Scientist: The target is a protein annotated as a ryanodine receptor, from an unclassified Caudoviricetes virus, and this may be just one domain of it: MKQQNKVAFAHIQTLIASLEFKFERVGETTVTGCWAFLPNGFQVGYGESACVDPNEYKQEDGEKYAKERCVVSASNKLWEIEGYLLKITGQTSDGLKAWSKIVGDAGVIGIAKKCHETNRAYCQAIGDNSQLPWEECEEWQRRSAINGVYFILDNPKASPSASHDSWLEEKRADGWVYGEAKDTEKKTHPCFVPYELLPVEQKVKDYLFKQTVLNETN

The starting binder is a nanobody: QVQLQESGGGLVQAGESLRLSCAASGGLNFLFAMGWFRQAPGKEREFVASINLGDGKTYAMDFVKGRFTISRDNSKNTLYLQMNSLKPEDTAVYYCAAQILDDDRTSPKSYSYWGQGTQVTVSS

Predicted structure:
Amino acid sequence: MKQQNKVAFAHIQTLIASLEFKFERVGETTVTGCWAFLPNGFQVGYGESACVDPNEYKQEDGEKYAKERCVVSASNKLWEIEGYLLKITGQTSDGLKAWSKIVGDAGVIGIAKKCHETNRAYCQAIGDNSQLPWEECEEWQRRSAINGVYFILDNPKASPSASHDSWLEEKRADGWVYGEAKDTEKKTHPCFVPYELLPVEQKVKDYLFKQTVLNETN
Amino acid sequence: QVQLQESGGGLVQAGESLRLSCAASGGLNFLFAMGWFRQAPGKEREFVASINLGDGKTYAMDFVKGRFTISRDNSKNTLYLQMNSLKPEDTAVYYCAAQILDDDRTSPKSYSYWGQGTQVTVSS
């Protein structure tokens, strides 16, 4: 079934967050141009501003307005490009093996990727090969990792149990309950238990996650 | 052009509840977040709460945590602010706002689109 036959809003937000901006004033005119690029150098946006009265020209204002138009331009283009990619391939660019080469390791997304890959390596070391690489995992899993990073950034002194408790609270509010298997349709999860009842192997994952975030932010 | 329209304000007694709504229309695909600000008479506009449109994560100031809840209905493009246990200090004009870039969520300067505001008055 194609219930997810649409570009995810969160995916576009990730791409927009990765943009690099360049500005240029056109000679001595009041025109300021702004160009937006993905980390791989691909241009996706352009915007410009001009002030009617040359005596009121300020570079800061010109760049601000040009950037706003540039972001709107980039967003519209990214929605179209990702929509076309989804139509042709059955997935948006976040499902590609080279996803990190497209947007780089910018900000929270880069930290979340490192957390995911650290957990995957740990899982492999204890014989669990079920975790997919960041570029191949499902959107909800990437979303969950990103949310976990935000929690730790807002609560850097919280224990690993507090991170788990926050996750429980969030999932309970969204209707999740305990179940032997993960099931996003039925909203069941095997780790939906108090922290002290988690196996040591699962508790280690929480410690690794937190420490990875803290190492990336000092 | 993004248009934001607030509703649901009014006069209530201290301890009562109100739910504010913000109907959003126009091209919404480029928005990063939506939020609520408030401005009491003679005071600066202050951040109340916001919701990231991509991941649904919410943020709220400490002075409203536990009392106010921000949420949205994607099917109706509507943002809500549920205000419980209202106090006279909550009396203000409440503004809906939308943000294009991930920037300082508490600064009014980071928001590109604004509604006209709705008055909330809490009597003691």

With residues numbered sequentially along each chain, how does it sit?

Colleague: Every structure and binding effect here is computed, and none is measured. All three binder loops meet target helices. In CDR1, N29 lies against target W79 with a backbone hydrogen bond, and F30 rests on target V72. Binder L31 has a backbone hydrogen bond with target Q13, which binder F32 also covers. In CDR2, L53 meets target F9. In CDR3, I100 and L101 share target V71, and L101 also reaches target K67.

Scientist: What does F to Y at position 32 do?

Colleague: The modelled interaction gets weaker, so the starting design remains the parent, the best so far and the base for the next step. F32 lies against target Q13, whereas the mutant cannot be placed reliably. The added hydroxyl may be hard to accommodate there.

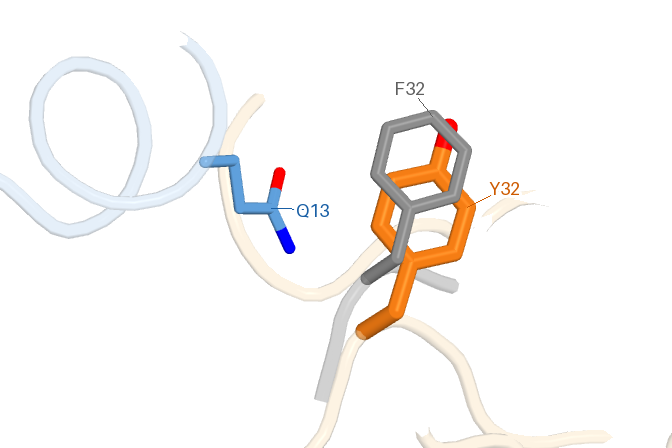
F to Y at position 32 beside target Q13, with the old side chain gray, the new one orange and the target blue. Here and below, any dashes link polar atoms that lie close in one sampled model; some don't hold up in repeat predictions, and the text doesn't count them.

Scientist: And G to S at position 54, in CDR2?

Colleague: That also weakens the modelled interaction and is dropped. G54 grazes target F9, A10 and Q13, and the serine version has no dependable pose. Perhaps the loop needs glycine's small size or backbone freedom.

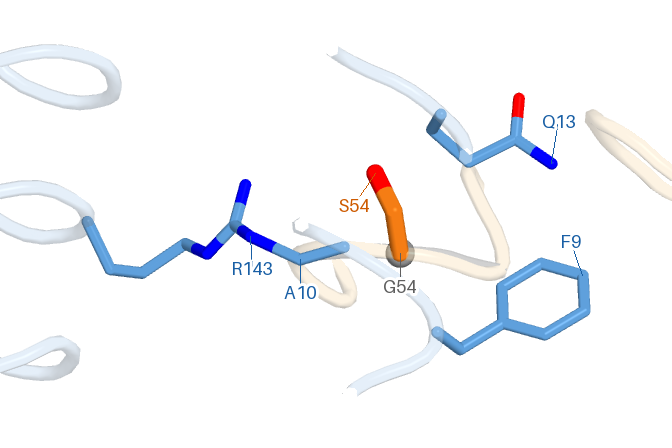
G to S at position 54, laid onto the parent's pose near target F9, A10 and Q13.

Scientist: How about F to A at position 32 together with G to D at position 54?

Colleague: Predicted binding is weaker, and the parent stays. Alanine removes the ring covering target Q13, while aspartate brings a charge near target F9 and A10. Either could hurt, but the pose is uncertain and their effects cannot be separated.

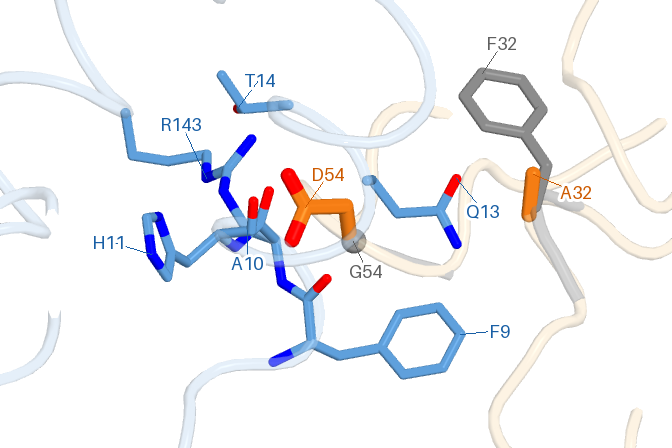
F to A at position 32 and G to D at position 54, overlaid on the parent's pose near target F9, A10 and Q13.

Scientist: What of F to Y at position 30, in CDR1, with S to D at position 112, in CDR3?

Colleague: The pair gives a weaker modelled interaction and is set aside. In the parent, F30 rests on target V72 and S112 skims target E68. An aspartate might repel that glutamate, though no trustworthy pose shows it.

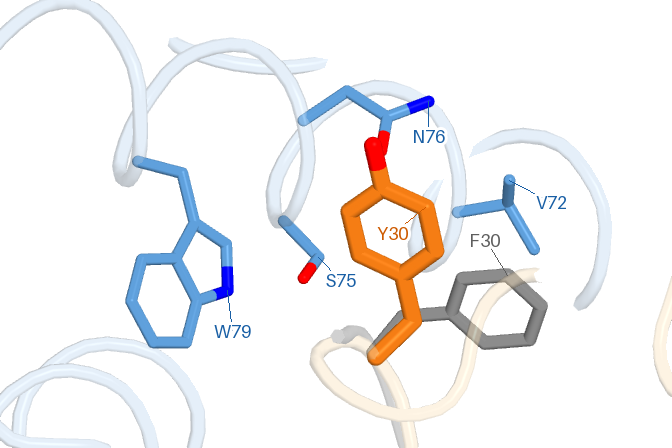
F to Y at position 30, laid onto the parent's pose by target V72, S75, N76 and W79.

Scientist: Staying in CDR3, what about K to R at position 109?

Colleague: The modelled interaction gets stronger, making this the new parent. K109 has no consistent target contact, but R109 forms a salt bridge with target D61 and lies along target K64. Arginine's longer reach and broad charged tip probably allow this.

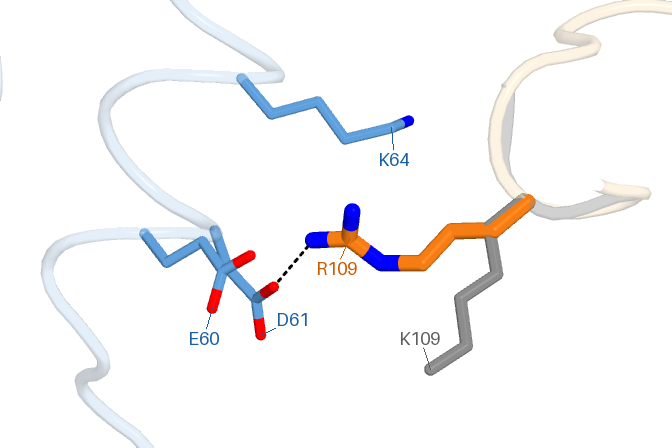
K to R at position 109 near target E60, D61 and K64, with the old binder laid onto the new pose.

Scientist: How does L to T at position 53 fare?

Colleague: Far weaker in the prediction, so leucine stays. L53 sits against the ring of target F9, and with threonine no convincing pose emerges. A shorter, more polar side chain plausibly covers that ring poorly.

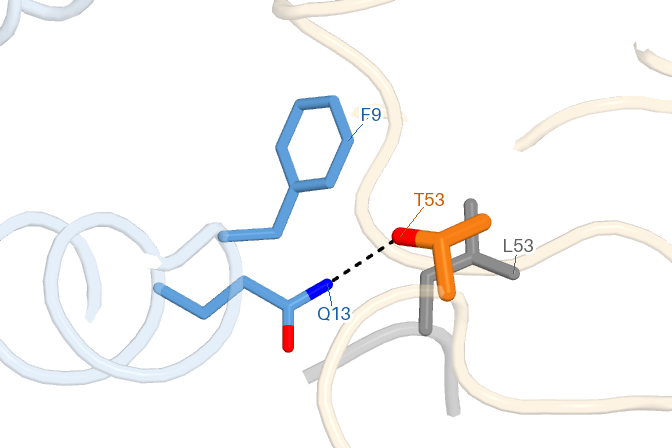
L to T at position 53, with target F9 and Q13.

Scientist: And G to K at position 56, also in CDR2?

Colleague: The modelled interaction weakens, and glycine is kept. G56 brushes target T217, and lysine adds only a glancing touch on target L153. Elsewhere, binder N29 loses a backbone hydrogen bond with target S75, and binder L101 comes off target E68. The mutation seems to disturb the other loops for little return.

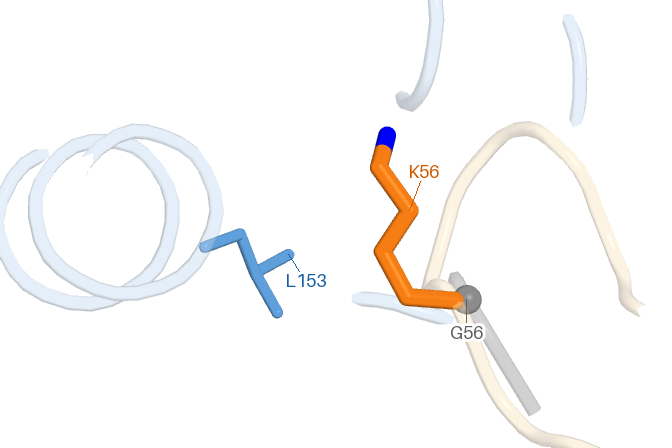
G to K at position 56, with target L153.

Scientist: What happens with I to V at position 100, in CDR3?

Colleague: This step strengthens the modelled interaction and is carried forward. I100 contacts target E68 and V71, while valine, one carbon smaller, keeps only V71 at this step. The contacts don't explain the gain.

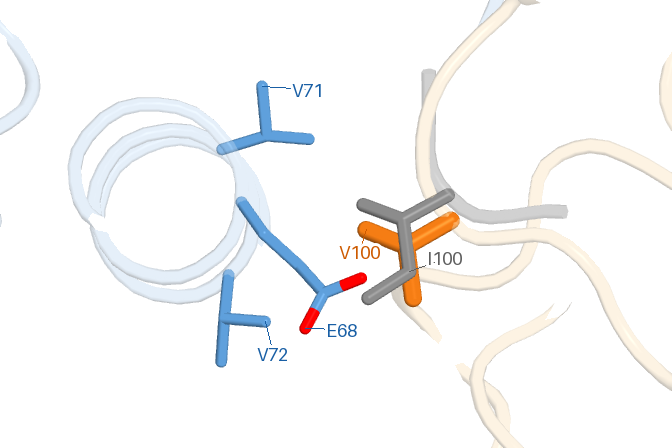
I to V at position 100, with target E68, V71 and V72.

Scientist: Then V to R at position 100?

Colleague: Predicted binding becomes much weaker, so the parent keeps valine. V100 makes a nonpolar contact with target V71, and the arginine mutant cannot be positioned with confidence. A long, charged side chain probably fits this spot badly, even with target E68 nearby.

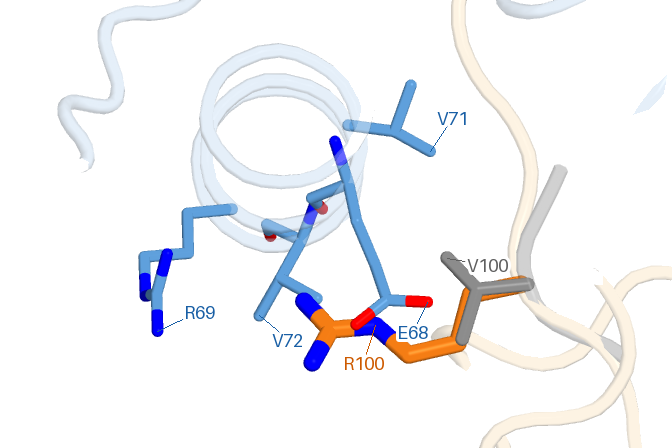
V to R at position 100, overlaid on the parent's pose among target E68, R69, V71 and V72.

Scientist: In CDR1, what about L to I at position 28 plus F to Y at position 30?

Colleague: Together they make the modelled interaction stronger, and both enter the parent. L28 hardly reaches target F9, whereas I28 settles against it, and Y30 keeps a ring on target V72. Binder F32 also gains packing and a backbone hydrogen bond with target Q13. Isoleucine's different branching may seat the loop better, but neither mutation appears alone, and Y30 also belongs to the earlier discarded pair.

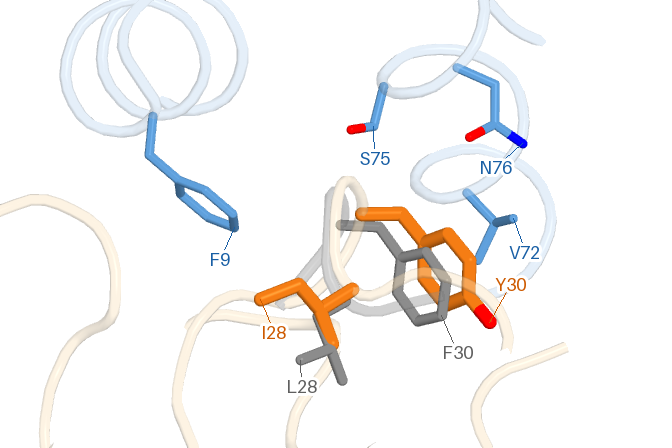
L to I at position 28 and F to Y at position 30, with target F9, V72, S75 and N76.

Scientist: What does G to S at position 54 do in this parent?

Colleague: The modelled interaction gets far weaker, and glycine stays. G54 has a backbone hydrogen bond with target Q13. Serine instead presses on target A10 and Q13, and the binder shifts: I28 leaves target F9, and F32 loses both its packing and its hydrogen bond with target Q13. Even a small side chain appears to crowd this spot.

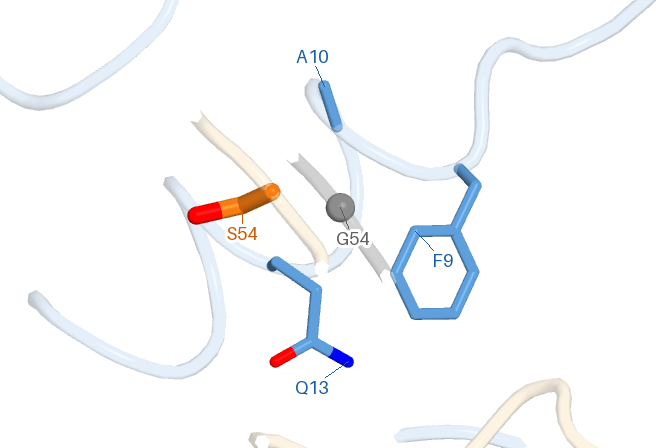
G to S at position 54, with target F9, A10 and Q13.

Scientist: And L to F at position 31, in CDR1?

Colleague: A much weaker computed interaction results, so leucine remains. Both residues only skim target F9 and Q13, though binder R109 loses a backbone hydrogen bond with target K64. The local contacts leave so large a drop unexplained.

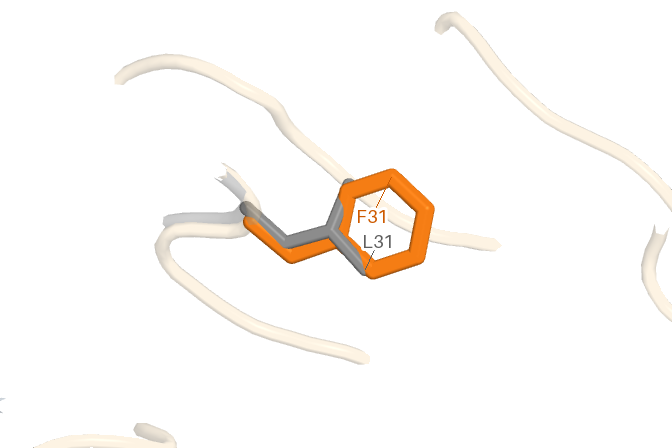
L to F at position 31, with no target residue close enough to draw.

Scientist: How about I to K at position 28 with L to F at position 53?

Colleague: The modelled interaction weakens sharply, and neither is kept. I28 and L53 both lean on target F9, and the double mutant has no reliable pose. Charge at one position or bulk at the other could spoil that hydrophobic cluster.

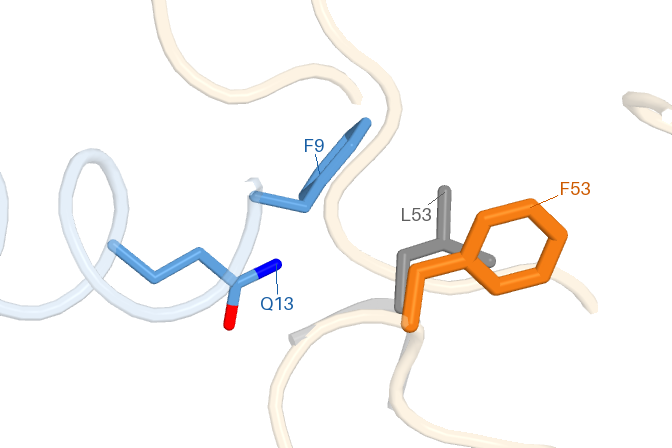
L to F at position 53, laid onto the parent's pose beside target F9 and Q13.

Scientist: What does D to M at position 55, in CDR2, do?

Colleague: It gives a stronger modelled interaction and joins the parent. D55 only grazes target L153 and T217. Methionine nestles against both and extends to target G107, V108 and I111. A flexible, nonpolar chain likely suits this largely hydrophobic patch better than a carboxylate, although binder F32 loses its packing on target Q13.

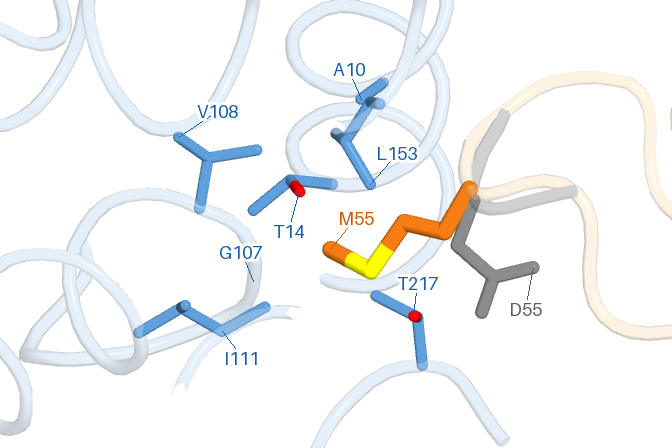
D to M at position 55, with target G107, V108, I111, L153 and T217.

Scientist: Which design comes out best overall?

Colleague: The one carrying I28, Y30, M55, V100 and R109: QVQLQESGGGLVQAGESLRLSCAASGGINYLFAMGWFRQAPGKEREFVASINLGMGKTYAMDFVKGRFTISRDNSKNTLYLQMNSLKPEDTAVYYCAAQVLDDDRTSPRSYSYWGQGTQVTVSS

Its modelled interaction is far stronger than the starting design's, and its interface is predicted with confidence.

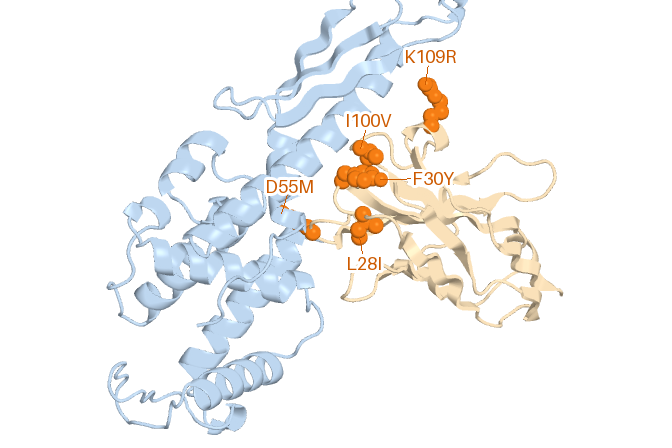
The whole final complex, with the target pale blue, the binder pale orange and side chains that differ from the start as orange spheres.

Scientist: So what does this target want from a binder?

Colleague: The predictions favor well-fitted nonpolar side chains: binder I28 and L53 on target F9, M55 in the patch around target I111 and L153, compact V100 with L101 over target V71, and an aromatic ring at position 30 on target V72.

Hydrogen bonds complete the modelled interface. Target Q13 has backbone bonds with binder L31, F32 and G54, and also bonds to binder N52. Binder N29 engages target S75 and W79, and binder S112 bonds to target E68. Arginine is favored over lysine at position 109, although the final model replaces its salt bridge with a backbone hydrogen bond to target K64, whose like charge sits close by.

The predictions argue for keeping glycine at binder positions 54 and 56, and against threonine at 53, arginine at 100, phenylalanine at 31 and tyrosine at 32. Lysine at 28 and aspartate at 112 are suspect too, but appear only in paired mutations.